Designing a nanobody against a bacterial PD(D/E)XK endonuclease domain-containing protein

Target sequence: MSNPKPRKKKRKSGIPTGNAGEYFVMGELLRRGFDAQLADRNTKNYDILVGLPSDKVLKKLQVKTVRSAPWYVKTASYSDDLAAQLTIFVLLGDEKAQKQVRYFITRNNEVARHVHHPQNWKNNGFMPLNAIKEYEDRWEIFAD

Starting nanobody, numbered sequentially along the chain: EVQLVESGGGLVQAGGSLRLSCVASGIDDDEFFMAWYRQPPGNERDWVATIVNDRIDYADSVKGRFTVSRDNAKNTLYLQMNSLEPEDTATYYCWDMLNKIWGQGTLVTVSS

In silico complex, binder last:
Amino acid sequence: MSNPKPRKKKRKSGIPTGNAGEYFVMGELLRRGFDAQLADRNTKNYDILVGLPSDKVLKKLQVKTVRSAPWYVKTASYSDDLAAQLTIFVLLGDEKAQKQVRYFITRNNEVARHVHHPQNWKNNGFMPLNAIKEYEDRWEIFAD
Amino acid sequence: EVQLVESGGGLVQAGGSLRLSCVASGIDDDEFFMAWYRQPPGNERDWVATIVNDRIDYADSVKGRFTVSRDNAKNTLYLQMNSLEPEDTATYYCWDMLNKIWGQGTLVTVSS
Repeated sequence: MSNPKPRKKKRKSGIPTGNAGEYFVMGELLRRGFDAQLADRNTKNYDILVGLPSDKVLKKLQVKTVRSAPWYVKTASYSDDLAAQLTIFVLLGDEKAQKQVRYFITRNNEVARHVHHPQNWKNNGFMPLNAIKEYEDRWEIFAD
Repeated sequence: EVQLVESGGGLVQAGGSLRLSCVASGIDDDEFFMAWYRQPPGNERDWVATIVNDRIDYADSVKGRFTVSRDNAKNTLYLQMNSLEPEDTATYYCWDMLNKIWGQGTLVTVSS
């Protein structure tokens, strides 16, 4: 017998989580003086192009957003091909508790060892919050 | 330091029910990533169920009969086992995925 798909109830409220995270990241990048552009809707391998205004080549940035940890991630994202990929993990939190949005700015190779793959998960793993706390607010990485 | 203590094992007749507990100490409150495994006599440990916060996954052999739940206030993971079969006889272990710590185990014996 095949494993049944998990059945998830539709979330009862809120702004689409991924869109909110991308706009928060854009706001932070622009406020800090970076040149930043959202990818168009047809782009599959990054969410934001970012760099200094003087940069000739902008960096590709993935944005992964949750309301509560952990982040679910594709195992393939942590292959050697994508080791240098920039990823921001965004924790939106509960807006009713008035918590600040938190940002954890990583390269995939820095955090690959922290991706957990539970038994019987196929293509995905998860990234726990405690594993990436040291990467909080590393906005300077985009000036490299 | 993380420590895990299982309890609730014992002898039960086939068709019966049993509830196991795993009390965790020393963990941070913001993450709960645990699993149940079992080791039948003379065999390797087999995966039973995984909980990653709100996501729970079960082995096919126990799906529909076993239920995982938690009490965050007590840092306790539960395994409710219903419709027990003699093949469920094993030492049951909880596993902390982040810290890679096993509990000491609790023996469940299901008599025919």

All structures here were computed, so every effect on binding was a prediction rather than a measurement.

1. The binder was altered by F33Q+N53G, and its predicted grip loosened. In the starting design, the first reference, F33 in CDR1 had rested on target P70 and F126, while N53 in CDR2 touched P70 and hydrogen-bonded to the backbone of target A69. The candidate had no reliable placement, and the two effects could not be separated.

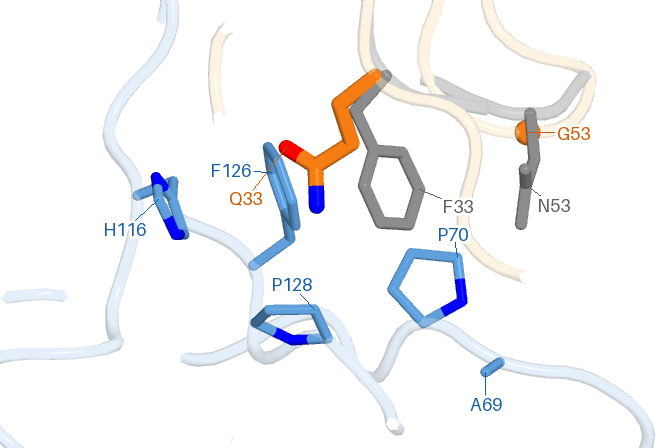
F33Q+N53G laid onto the reference pose near target A69, P70 and F126, with old side chains gray, new ones orange and target residues blue. In every panel, a dashed line is a polar contact in that particular model; a bond that most other predictions lack is treated as absent in the text.

2. Against the reference, D30Y+R55M likely lost on binding. Binder D30 had made no lasting contact, but R55 had lain against target W121. Methionine lacks the flat, charged group that lets arginine stack on aromatic rings, a possible cause, though the new pose was uncertain.

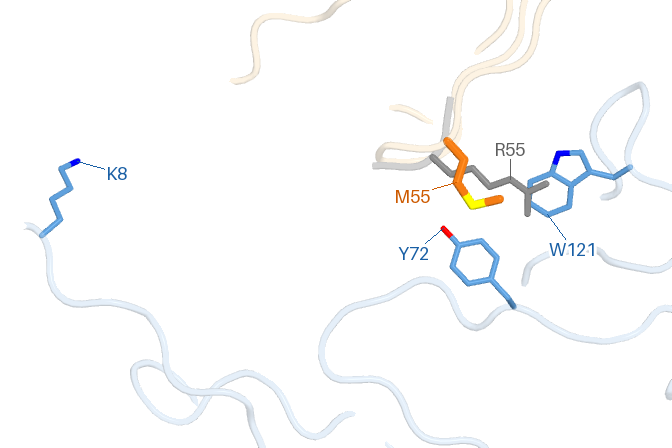
R55M with target K8, Y72 and W121.

3. Predicted binding with D57E worsened. This CDR2 aspartate had hydrogen-bonded to target W121, and the candidate found no convincing pose. Glutamate keeps the charge but adds a carbon, suggesting that the bond depended on exact reach.

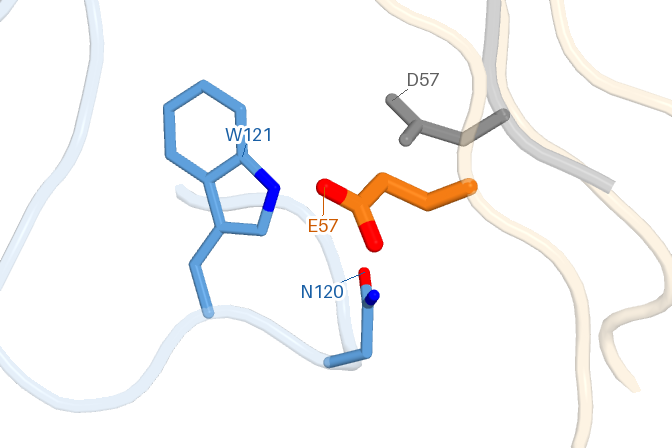
D57E beside target N120 and W121.

4. With F33I+D57I+L98G in place, the modelled binder underperformed the reference and could not be placed reliably. Isoleucine could not reproduce the side-chain hydrogen bond from binder D57 to target W121. Glycine removed the CDR3 leucine that had covered target H116 and P128, and the binder's F33 ring went too. Any of these might have mattered.

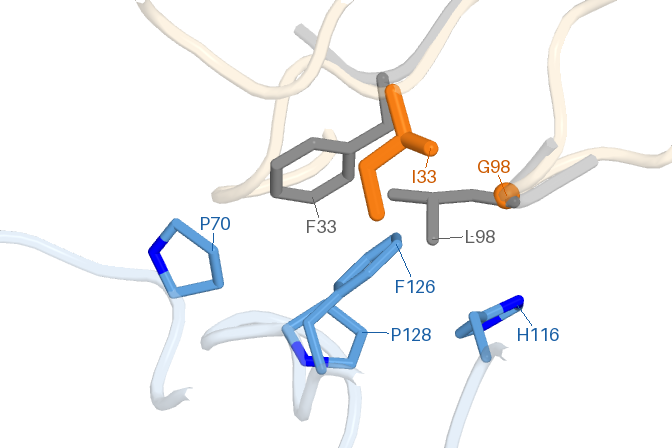
F33I and L98G laid onto the reference pose near target P70, H116, F126 and P128.

5. The binder was altered by E31D, which left its predicted grip about as it was. In CDR1, E31 had touched target P128 and L129 and hydrogen-bonded to the backbone of L129 and N130. The shorter aspartate held no steady contact, so the contacts did not explain the tie. The reference stayed.

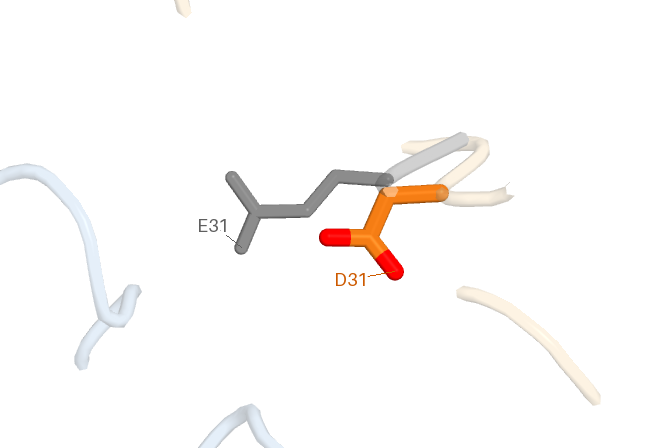
E31D with the old binder laid onto the new pose and no target residue near enough to draw.

6. Against the reference, D30Y+E31D+L98F likely lost on binding, and its pose was unresolved. Since E31D alone had tied, suspicion fell on the added rings. Phenylalanine may have fitted poorly where binder L98 met target H116 and P128, but D30Y had also appeared in an earlier loss.

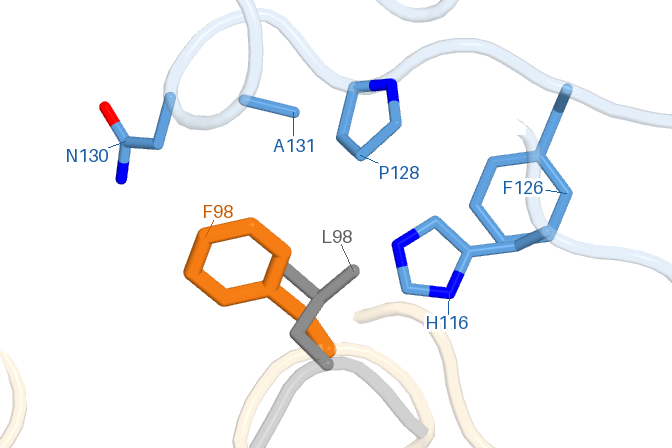
L98F among target H116, F126 and P128.

7. Computed binding with D57Y worsened. A bulky neutral ring replaced the small acid that had bonded to target W121, and no dependable pose emerged. As with glutamate, the side chain may have been too long for that bond.

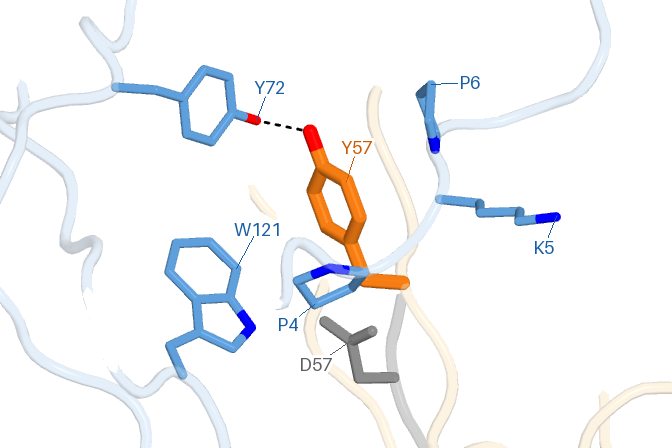
D57Y with target P4, K5, P6, Y72 and W121.

8. With M97L in place, the binder was predicted to outperform the reference, and it took over that role. The CDR3 methionine had touched target P118 and F126. Leucine touched only F126, while binder R55 gained contact with target Y72. A branched, less flexible hydrophobic side chain may have seated the binder better.

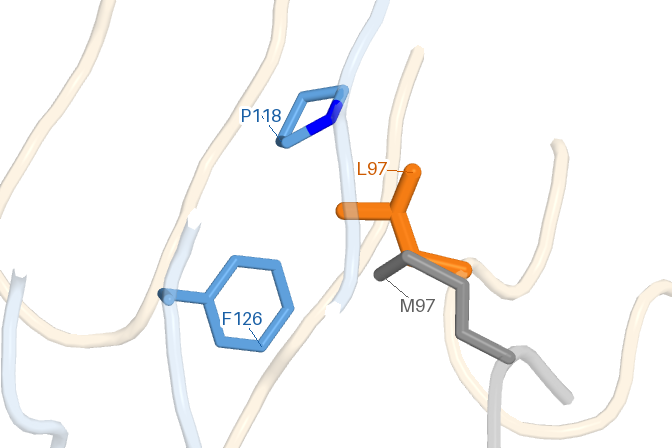
M97L beside target P118 and F126.

9. The binder was altered by V52T, and its predicted grip loosened sharply. This CDR2 valine had nestled among target P70, W121 and F126. Threonine has nearly the same shape but swaps a methyl for a hydroxyl. The pose became doubtful, probably because a polar group is costly to bury among those rings.

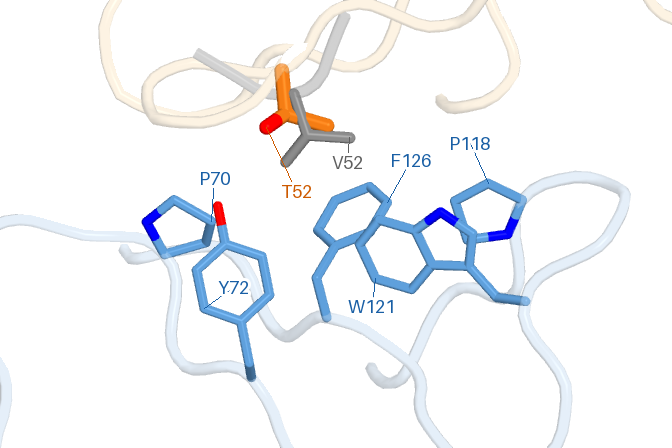
V52T laid onto the reference pose among target P70, Y72, W121 and F126.

10. Against the reference, D29F+D54G+D57S likely lost heavily on binding. Binder D29 had hydrogen-bonded to target N130 and D57 to W121, whereas D54 only grazed target K10. Removing two hydrogen-bonding acids at once was a plausible cause, but no trustworthy pose was available to show it.

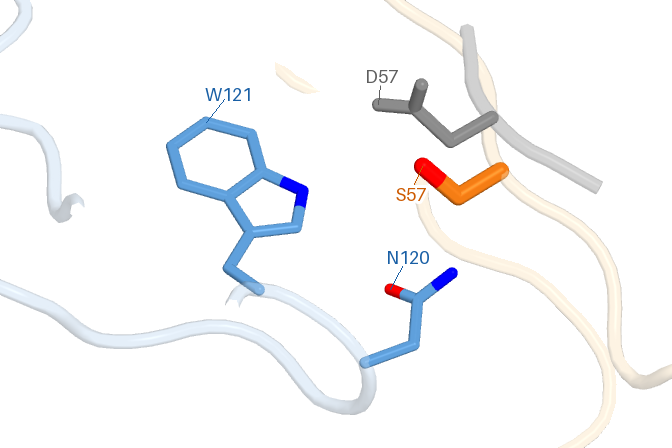
D57S near target N120 and W121.

11. Predicted binding with F33G+D54N+R55E worsened greatly, with no clear placement on the target. Glycine left no side chain where binder F33 had met target P70, F126 and P128. Glutamate reversed the charge of binder R55, which had lain on target Y72 and W121. Neither could be singled out, nor could the milder D54N.

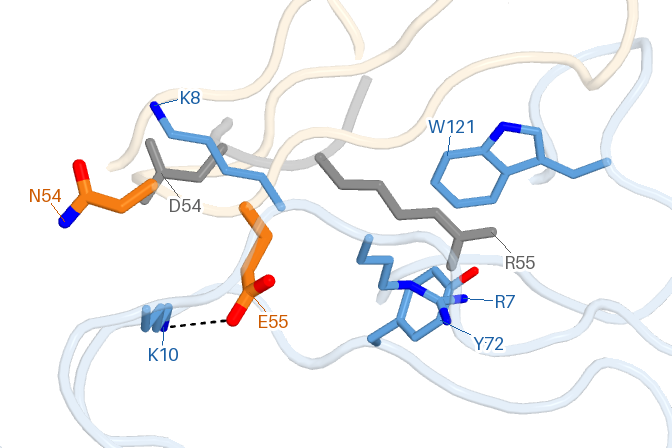
R55E and D54N with target K8, K10, Y72 and W121.

12. With F33A+D54R in place, the modelled binder outperformed the reference and replaced it. Alanine kept only target F126 among the ring's former partners. R54 formed a backbone hydrogen bond with target Y72, despite bringing its positive charge near target K12. Binder N53 gained a hydrogen bond to target S68, while binder T50 lost touch with target P118. The pair may have let CDR2 settle differently, and it showed that position 33 did not need a ring.

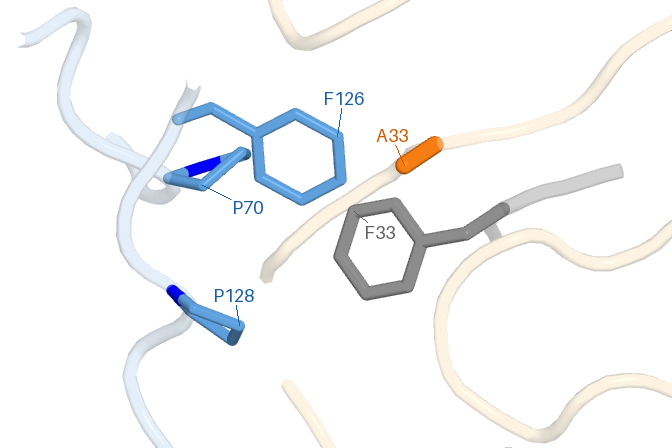
F33A beside target P70, F126 and P128.

13. The new reference was altered by D57Y, and its predicted grip loosened markedly. Binder D57 had still been bonded to target W121, and tyrosine again left the pose in doubt. The preference for aspartate evidently survived the nearby changes.

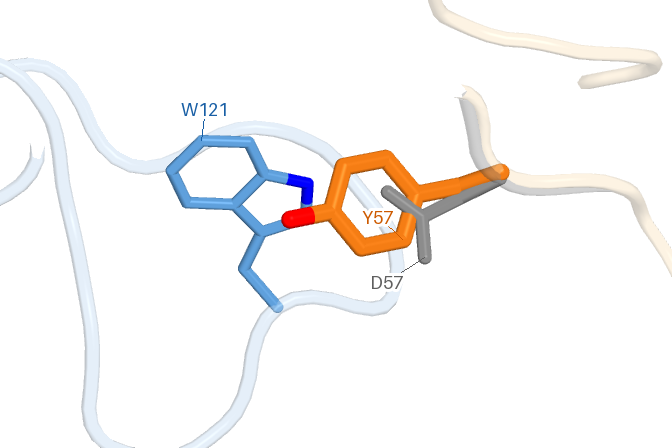
D57Y laid onto the reference pose next to target W121.

14. Against the reference, R55G likely lost on binding by a wide margin. Binder R55 had lain across target Y72 and W121, with a backbone hydrogen bond to Y72. Glycine gave no settled pose, perhaps because it both removed that packing and made the loop more flexible.

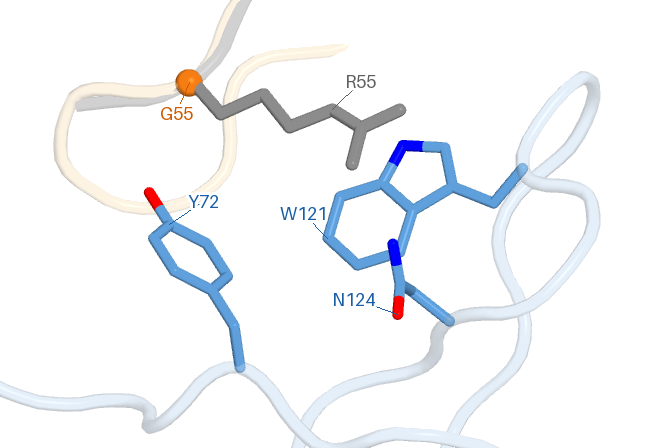
R55G laid onto the reference pose near target Y72, W121 and N124.

15. Computed binding with E31D+R55K+L98N worsened greatly, and the pose shifted. Binder D31 added hydrogen bonds to target N130, but K55 kept only target W121, losing Y72. Polar N98 kept target P128 but lost F126, and binder N53 lost its bond to target S68. Reduced contact with the aromatic rings may have outweighed the new bonds.

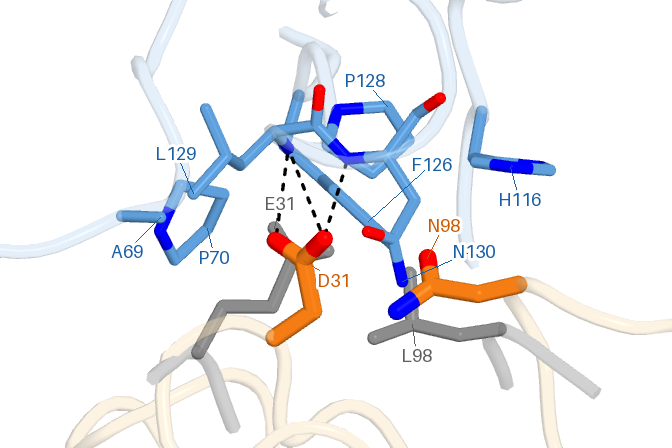
E31D and L98N with target H116, F126, P128, L129 and N130.

16. With R54P+R55I+L97T in place, the binder was predicted to underperform the reference severely, and its position was undetermined. Both binder arginines had made backbone hydrogen bonds with target Y72, and proline constrains the backbone and cannot donate such a bond. Isoleucine lacks arginine's reach, while threonine added polarity where binder L97 had touched target P118 and F126. All three were plausible contributors.

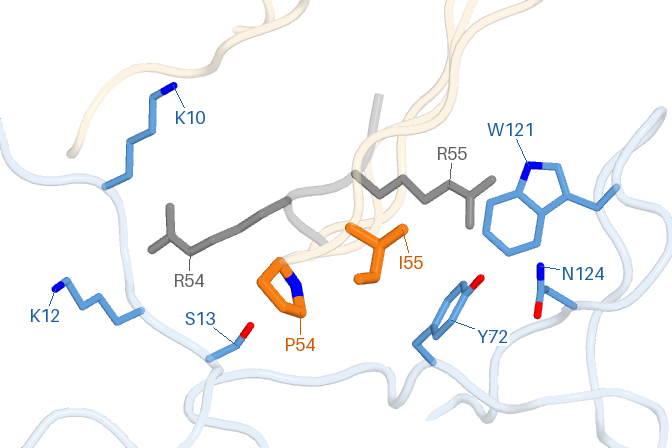
R55I and R54P with target K12, Y72, W121 and N124.

17. The binder was altered by E31D+N53G+I56L, and its predicted grip tightened greatly, making it the reference. D31 stayed on target P128 and L129, gave up A69, and bonded to the backbone of N130 as well as L129. G53 gave up asparagine's hydrogen bonds to target S68 and P70, and position 56 made no steady contact before or after. Binder D28 newly engaged target N130, and binder D30 met L129. A better-seated CDR1 may have explained the gain, but no single change earned the credit: E31D had tied alone, and N53G had been part of a loss.

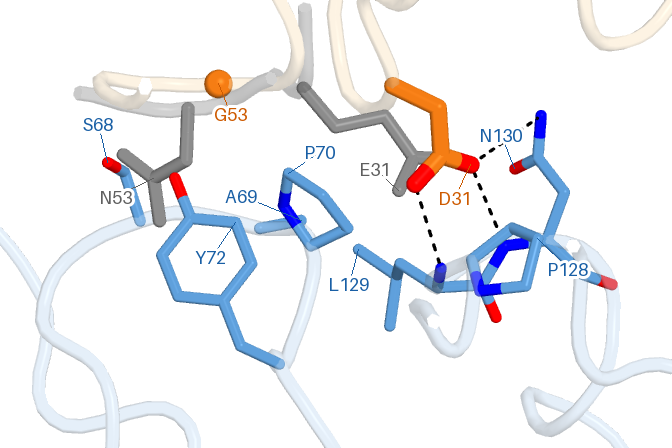
E31D and N53G with target S68, P70, Y72, P128, L129 and N130.

The best design overall carried E31D+F33A+N53G+D54R+I56L+M97L. It had a confidently modelled interface and was predicted to bind far better than the start.

Final sequence: EVQLVESGGGLVQAGGSLRLSCVASGIDDDDFAMAWYRQPPGNERDWVATIVGRRLDYADSVKGRFTVSRDNAKNTLYLQMNSLEPEDTATYYCWDLLNKIWGQGTLVTVSS

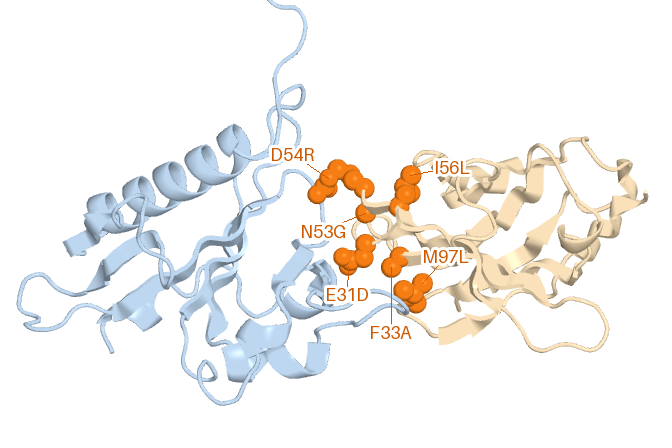
The whole final complex, with the target pale blue, the binder pale orange and side chains that differ from the start as orange spheres.

For this target, the predictions favored a CDR2 fitted to the rings of target Y72, W121 and F126. That meant nonpolar valine at binder position 52, arginine at 55 and a short acid, aspartate, at 57, with backbone hydrogen bonds from 52, 54 and 55 to Y72. Leucines at binder 97 and 98 covered target H116, P118, F126 and P128. Alanine at 33 and glycine at 53 suited the final design, though neither was tested alone.

The favored CDR1 was acidic. Binder D28 and D30 formed salt bridges with target K133, and D31 bonded to the backbone of target L129 and N130. In the framework, binder Y37 hydrogen-bonded to target Q119, and W47 rested on Q119 and N120.

The clearest things to avoid, by these predictions, were a hydroxyl at binder 52, glycine at 55 and a longer side chain at 57. Other replacements at 55 and 57, rings at 29 or 30, threonine at 97 and any departure from L98 also fared poorly, but only in combinations, so those warnings were less certain.